The target is a bacterial universal stress protein.

Target sequence: MFKEIIVAIDGSTHSHKALDYAKELAEQYGATLRLVHAFPHTSDFLGYDEYESLIARRENAGQLILDEARQRLGEIPFPVEEELLEGPSAKAILSVAETRHADLIIMGTHGRGSLQGFLLGSVSQKVIHHAHCPVMVVR

Starting binder sequence: MLTKKDYENLVEKIVEEIKALGPELLFDDEFSYKYVVEEAKKKFPNISSLGVIAALDDYMAEARKKQ

Folding the sequences together gives this model.
Amino acid sequence: MFKEIIVAIDGSTHSHKALDYAKELAEQYGATLRLVHAFPHTSDFLGYDEYESLIARRENAGQLILDEARQRLGEIPFPVEEELLEGPSAKAILSVAETRHADLIIMGTHGRGSLQGFLLGSVSQKVIHHAHCPVMVVR
Amino acid sequence: MLTKKDYENLVEKIVEEIKALGPELLFDDEFSYKYVVEEAKKKFPNISSLGVIAALDDYMAEARKKQ
């Protein structure tokens, strides 16, 4: 059923939980697991030289986040690919899903609990609204 | 003029405003970065956007470790 699974990674506990579920599903189905990290889009506020220096820092930090996720996976019997790109996060996740023909998007959420139930984080809500494949949100 | 600590303190103050609006908005990078830059410029019209954004990057990295 699943051949291409995307998991959104931001270094948080929620994204690590999402990664654990993604690992199990990728192993079960023999799917490719694609790790996606997006750093913020802030170029509209910056001059060219400022933007270049900031992007270098963000690319380095983002690669460390992906490296940590890769280490968390350990040895696995399925292909793993990485995508590091500029946000906004929801747009980046959706763009990779479309380009790579993802069968499933898995992501953690920075939502909140309330007396009325659980409220999804804004990024996960945006992904659910626009995705053309199933979305699994991990709490 | 403004020190690194000044940028950090300003960002923390504005982040508290975001938390009052909705804690989930902090991790929506499309919202949070725009809000913080715009509010910082209202308080200090000539403030460095790079300084504000860099301070918010550091804040968010720390905040994600607690999630």

All structures here are models, so every effect on binding is a prediction rather than a measurement.

Problem: The starting binder is the first template. What happens when Phe27 to Gln, in helix 2, is paired with Gln67 to Glu at the C-terminus?

Solution: The pair is expected to reduce affinity. Gln27 still lies against target His110, as Phe27 does. Glu67, however, loses Gln67's contact with His110 and its backbone-to-backbone hydrogen bond with target Thr13. The loosened tail may matter, but the edits are not tested separately, and neither is kept.

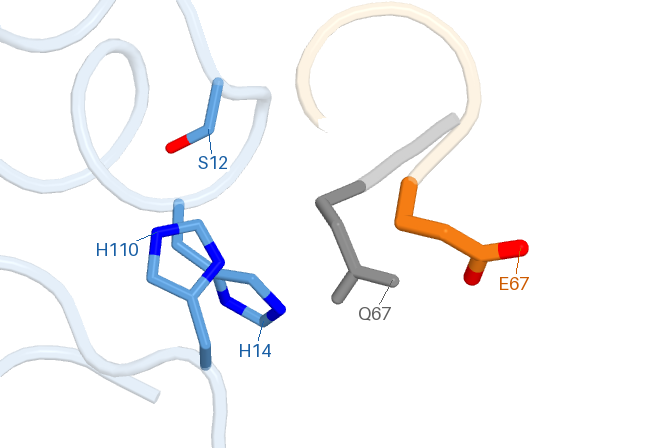
Gln67 to Glu near target Ser12, His14 and His110, with the old side chain gray, the new one orange and target residues blue. Throughout, dashed lines are the polar contacts of just the one model drawn; a bond that most other predictions lack is treated as absent in the text.

Problem: How does the binder respond to Asp29 to Leu, in helix 3?

Solution: A large loss is predicted, and the template stands. Asp29 rests against target Pro40, Pro88 and Ser89, hydrogen bonding to Ser89's backbone and side chain. Leucine's side chain cannot make those bonds, which may explain why no reliable complex emerges.

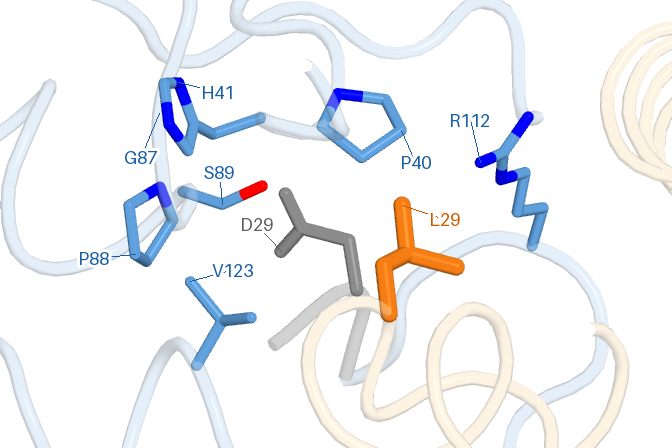
Asp29 to Leu beside target Pro40, Pro88 and Ser89.

Problem: What is the effect of Arg64 to Tyr, late in helix 4?

Solution: This edit is expected to enhance affinity, and it enters the template. Arginine's salt bridge with target Asp10 goes, but tyrosine touches both Asp10 and target His110. Binder Gln67 trades one hydrogen bond to target Thr13 for bonds to His14 and His110. The ring's packing and the rearranged tail apparently outweigh the lost charge pair.

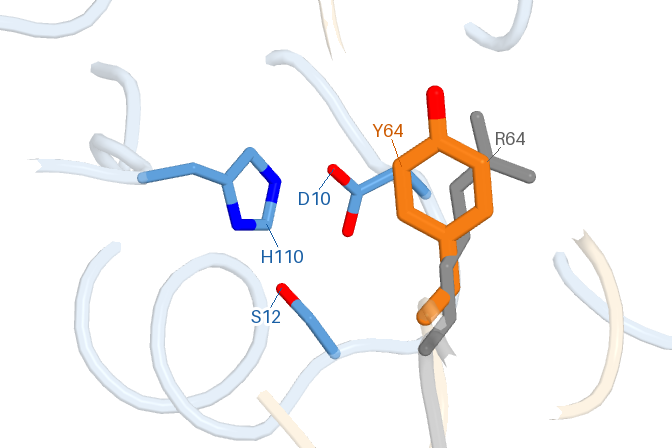
Arg64 to Tyr with target Asp10, Ser12 and His110.

Problem: The next step combines Asp28 to Val, in the loop before helix 3, with Tyr33 to Ala, within that helix. What follows?

Solution: Predicted binding falls sharply, so both edits are dropped. Asp28 hydrogen bonds to target Ser122 and pairs with Lys126, while Tyr33 covers target Pro40 and Thr42. The variant lacks both the carboxylate and the ring, and its placement is uncertain. Either loss could be responsible.

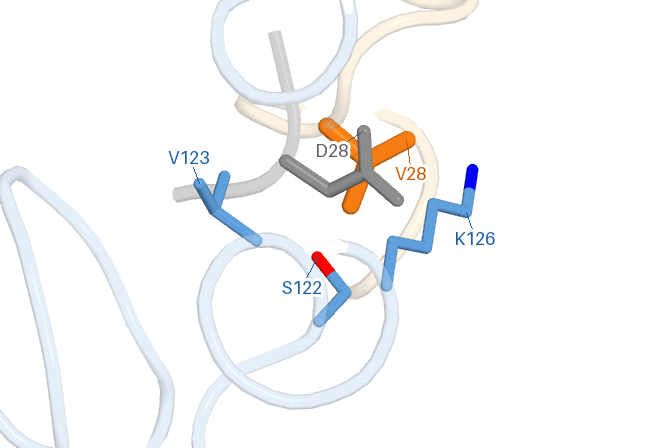
Asp28 to Val near target Ser122, Val123 and Lys126.

Problem: Asp29 to Glu keeps the charge and adds one carbon. How does it fare?

Solution: The edit is predicted to impair binding and is discarded. Glu29 touches target Pro40 but gives up aspartate's contact with Pro88 and both hydrogen bonds to Ser89. Binder Pro23 also leaves target Arg112. Side-chain length evidently matters here along with charge.

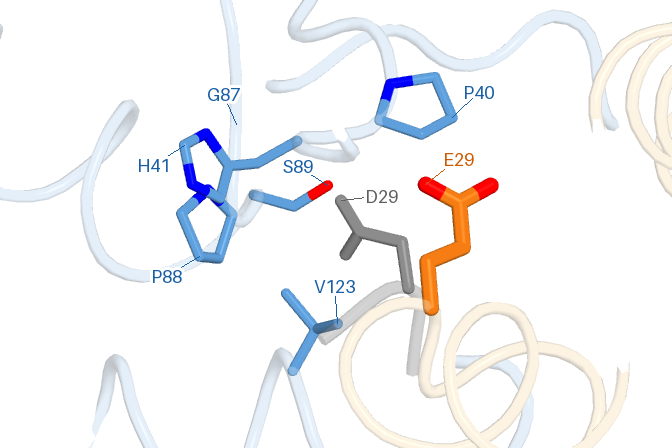
Asp29 to Glu among target Pro40, Pro88 and Ser89.

Problem: What if Asp28 to Trp accompanies Tyr33 to Ala?

Solution: The result is a large predicted loss, with no dependable binding mode, and the template stays. Tryptophan cannot reproduce Asp28's salt bridge with target Lys126, and alanine offers little to target Pro40 and Thr42. Since the tyrosine is again removed, position 28 cannot be judged alone.

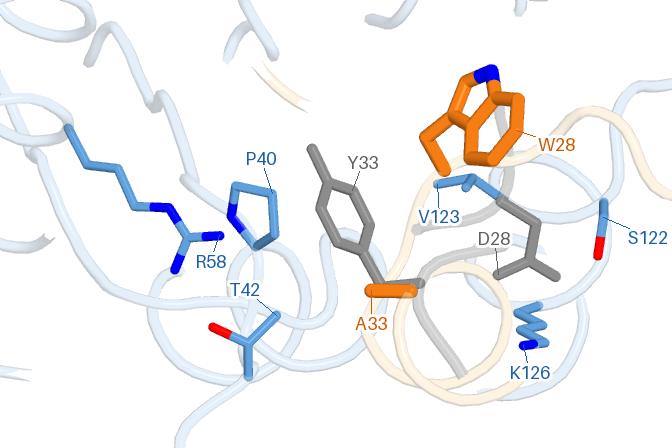
Asp28 to Trp and Tyr33 to Ala, overlaid on the template's pose near target Pro40, Thr42, Ser122 and Lys126.

Problem: What does Pro23 to Met do in helix 2?

Solution: It is expected to reduce affinity greatly and is not retained. Pro23 sits against target Arg112, and with methionine the binder finds no convincing position. That contact hardly explains so large an effect; proline's rigid backbone may help shape this segment.

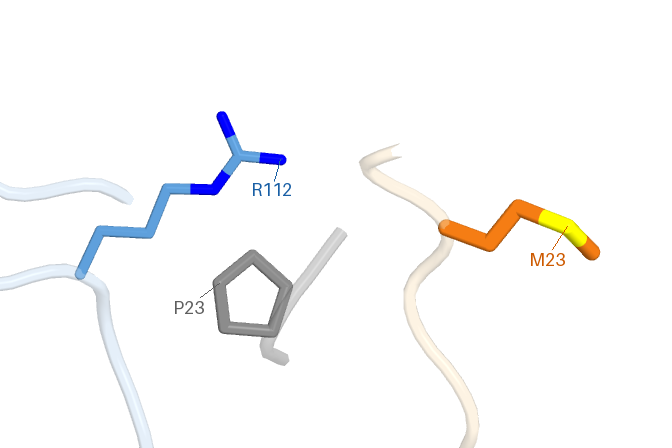
Pro23 to Met, superimposed on the template's pose beside target Arg112.

Problem: Asp28 to Ala comes with two helix 4 edits, Leu50 to Glu and Ala54 to Val. What is the outcome?

Solution: Together they are predicted to impair binding severely, and all are discarded. Ala28 cannot keep the salt bridge to target Lys126. Binder Leu50 lies against target Glu50 and Leu54, where an acid could be repelled, while binder Ala54 only grazes target Arg57. With no trustworthy complex, the causes remain entangled.

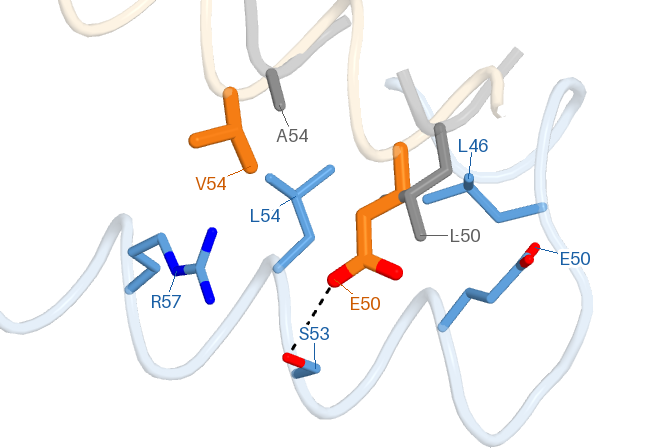
Binder Leu50 to Glu and Ala54 to Val facing target Glu50, Leu54 and Arg57.

Problem: Tyr64 to Phe removes a hydroxyl group. How does binding respond?

Solution: A loss is predicted, so tyrosine stays. Phenylalanine keeps the contacts with target Asp10 and His110, although binder Ile53 slips off target Leu54. The hydroxyl may suit these polar surroundings, but no specific hydrogen bond accounts for the difference.

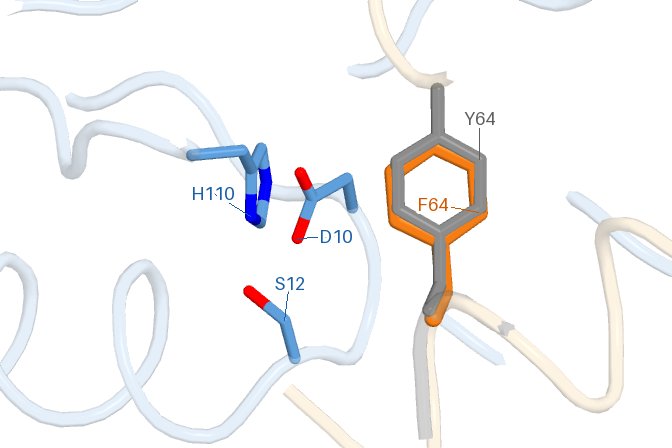
Tyr64 to Phe next to target Asp10, Ser12 and His110.

Problem: What comes of Ser49 to Ala with Ile53 to Leu, both in helix 4?

Solution: The pair brings a predicted gain and joins the template. Ala49 meets target Phe45, as serine does. Leu53 gives up isoleucine's contact with Phe45 but keeps target Thr42, Leu46 and Leu54, and binder Asp57 now packs against target Arg58. Leucine's shape may fit this largely nonpolar patch better.

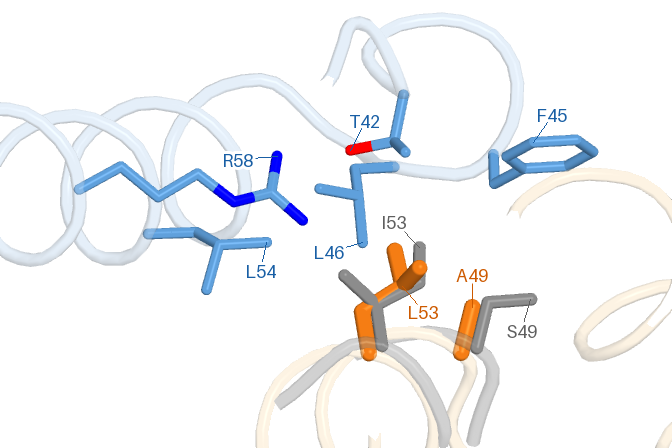
Ile53 to Leu and Ser49 to Ala against target Thr42, Phe45, Leu46 and Leu54.

Problem: What happens when Ala49 to Ser restores the original residue?

Solution: Predicted affinity is essentially unchanged, and the template keeps alanine. Serine retains the contact with target Phe45 and adds a hydrogen bond to its backbone, without evident benefit. This points to Leu53 as the source of the previous step's gain.

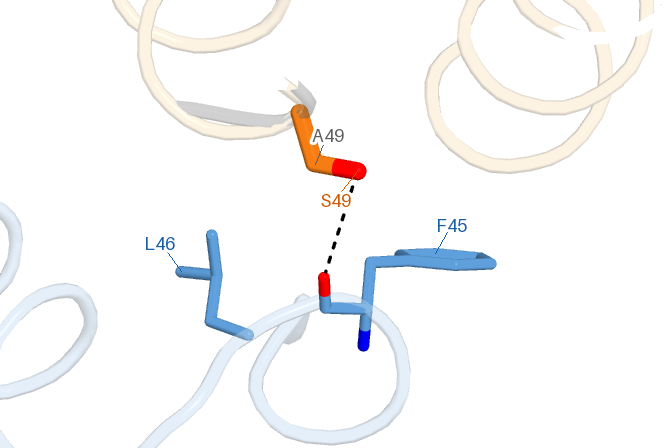
Ala49 to Ser beside target Phe45 and Leu46.

Problem: How does Glu30 to Leu, in helix 3, fare alongside Tyr64 to Glu?

Solution: The combination is expected to reduce affinity sharply and is set aside. Glu30 touches target Pro88 and forms salt bridges with Lys91 and Lys126, which leucine cannot do. Glu64 replaces a ring with an acid near target Asp10. Either change could explain why the binder has no well-defined position.

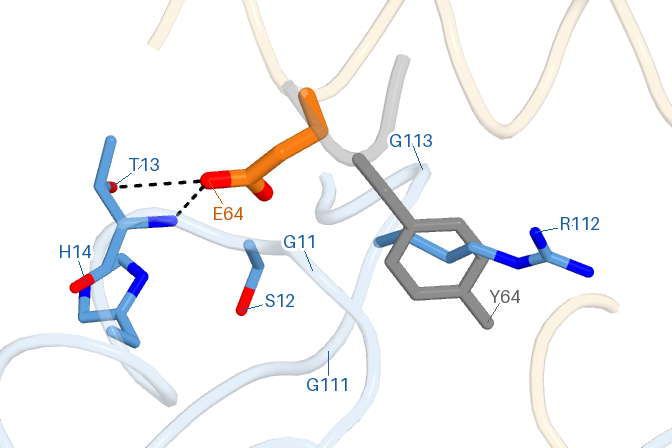
Tyr64 to Glu with target Ser12, Thr13, His14 and Arg112.

Problem: This step makes Glu24 to Asp in helix 2 and Leu53 to Met. What results?

Solution: These edits are predicted to impair binding, and neither is kept. Asp24 exchanges a salt bridge with target Arg112 for contacts with Gly121 and the Ser122 backbone. Met53 adds target Phe45 to leucine's partners, but binder Ala49 loses Phe45 and binder Tyr33 loses target Thr42. The new contacts seem not to repay the lost ones.

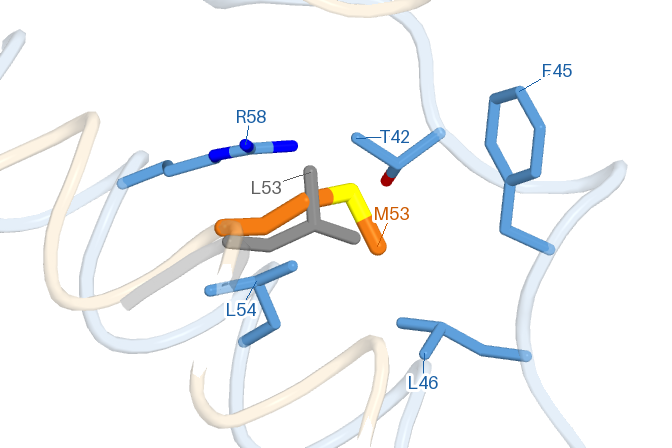
Leu53 to Met among target Thr42, Phe45, Leu46 and Leu54.

Problem: What follows from Glu24 to Lys, Leu53 to Ile and Ala54 to Lys?

Solution: A large loss is predicted, leaving the template as it is. Lys24 cannot pair with target Arg112, Ile53 trades target Thr42 for Phe45, and Lys54 lies against target Arg57. The binder shifts, taking its Phe27 off target His110 and its Asp28 off target Ser122. Added positive charge near arginines is a plausible, unisolated cause.

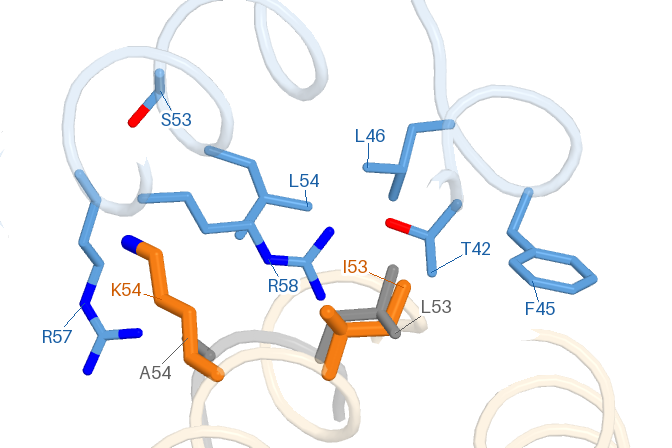
Binder Leu53 to Ile and Ala54 to Lys near target Phe45, Leu46, Leu54 and Arg57.

Problem: Val15 to Ala, in helix 1, comes with Leu53 to Tyr and Ala54 to Ile. What is their effect?

Solution: The three are expected to enhance affinity and are carried forward. Tyr53 keeps leucine's partners and adds a hydrogen bond to the backbone of target Asp44. Ile54 packs against target Arg57, which also gains a salt bridge with binder Asp57. Binder Lys41 replaces Lys34 against target Phe45, while position 15 has no steady contact before or after. Fuller packing and the new bonds may help, though no single edit can be credited.

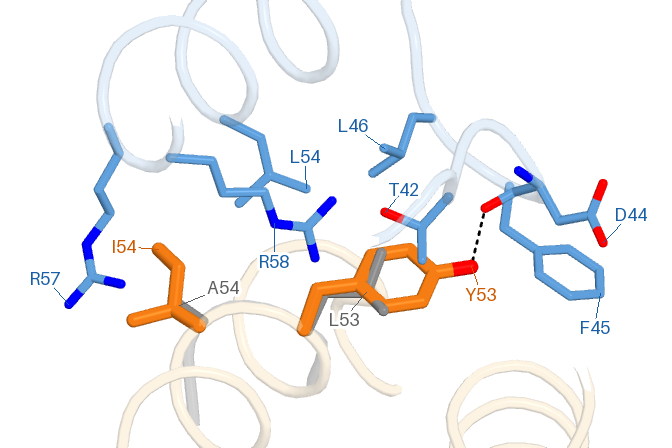
Binder Leu53 to Tyr and Ala54 to Ile with target Thr42, Asp44, Leu46, Leu54 and Arg57.

Problem: How does the design respond to Lys41 to Pro in helix 3 and Asp58 to Glu in helix 4?

Solution: Expected affinity drops steeply, and the template holds. Lys41 rests on target Phe45, and Asp58 pairs with target Arg57. Proline may distort the helix, or the longer acid may misalign the salt bridge; the modeled complex is too uncertain to tell.

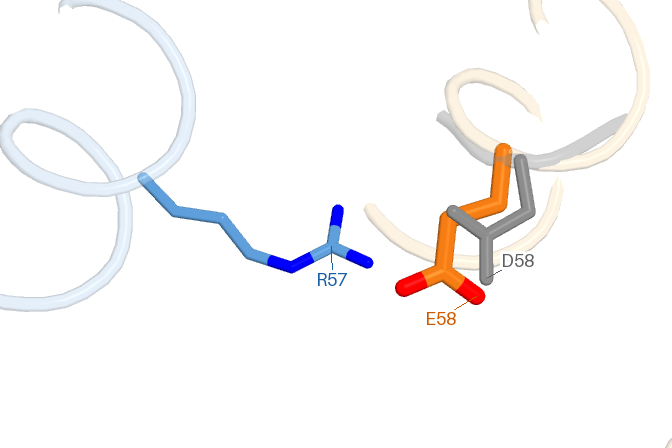
Asp58 to Glu, laid onto the template's pose beside target Arg57.

Problem: What do Phe27 to Val, Leu50 to Gln and Ile54 to Ala do together?

Solution: They give a large predicted loss and are not adopted. The original side chains pack against target His110, target Glu50 and Leu54, and target Arg57, respectively. Each replacement is smaller or more polar, so reduced packing may be why no credible arrangement is found.

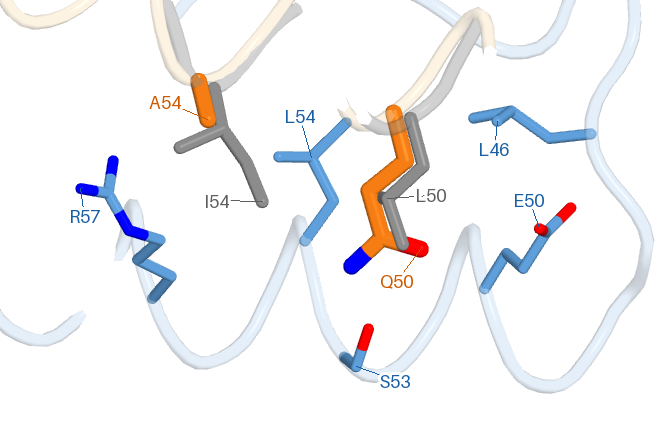
Binder Leu50 to Gln and Ile54 to Ala, overlaid on the template's pose near target Glu50, Leu54 and Arg57.

Problem: What is the effect of Leu50 to Glu, Tyr53 to Leu and Asp57 to Glu?

Solution: This set is predicted to impair binding greatly and is rejected, with no reliable complex to inspect. Leu53 cannot keep tyrosine's bond to target Asp44, and Glu57 may disturb aspartate's salt bridges with target Arg57 and Arg58. Since an earlier template accommodates Leu53, suspicion falls more on the acids, including the one facing target Glu50.

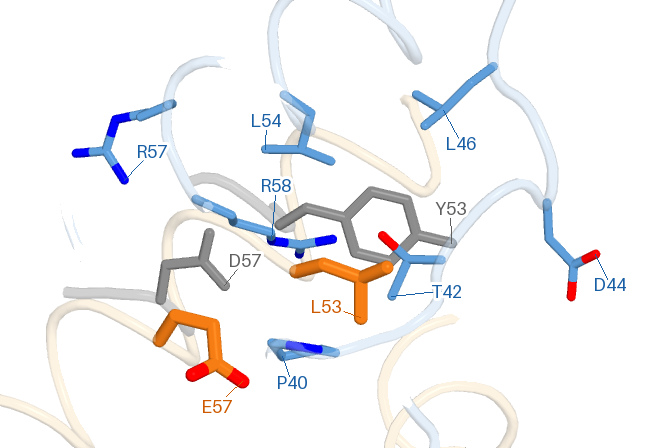
Tyr53 to Leu and Asp57 to Glu, placed on the template's pose near target Asp44, Leu54, Arg57 and Arg58.

The best design overall carries Val15 to Ala, Ser49 to Ala, Ile53 to Tyr, Ala54 to Ile and Arg64 to Tyr. Its interface is modeled with confidence, and it is predicted to bind far better than the starting binder.

Final binder sequence: MLTKKDYENLVEKIAEEIKALGPELLFDDEFSYKYVVEEAKKKFPNISALGVYIALDDYMAEAYKKQ

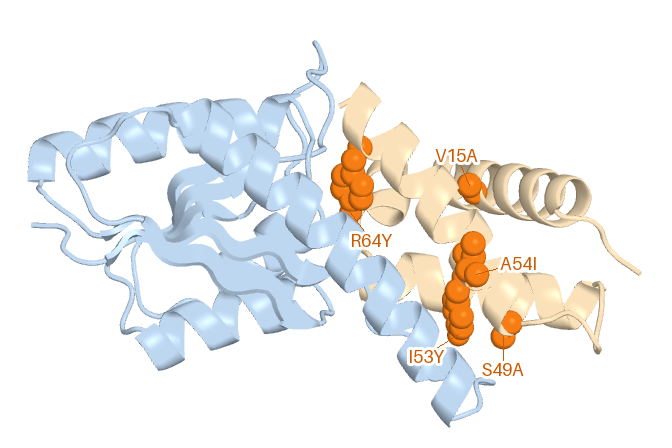
The final complex, with the target pale blue, the binder pale orange and side chains that differ from the start as orange spheres.

For this target, the predictions favor nonpolar packing flanked by well-placed acids. Binder Tyr33, Val37, Leu50 and Tyr53 cover the target patch formed by Pro40, Thr42, Phe45, Leu46 and Leu54. At binder position 53, leucine appears preferable to isoleucine, and tyrosine features in the best combination, with Ile54 against target Arg57. Position 49 accepts alanine or serine. Near target Asp10 and His110, tyrosine at binder position 64 is favored over arginine or phenylalanine, with Phe27 and Gln67 also contacting His110.

Among the acids, binder Asp29 has the clearest support, its short side chain bonding to target Ser89. Binder Asp28 and Glu30 pair with target Lys126, and binder Asp57 and Asp58 with the target's Arg57 and Arg58 patch, though these four are changed only alongside other residues. The predictions argue for keeping binder Pro23 and Asp29. More tentatively, they discourage removing the Tyr33 ring, making position 50 polar, or placing like charges opposite the target's own.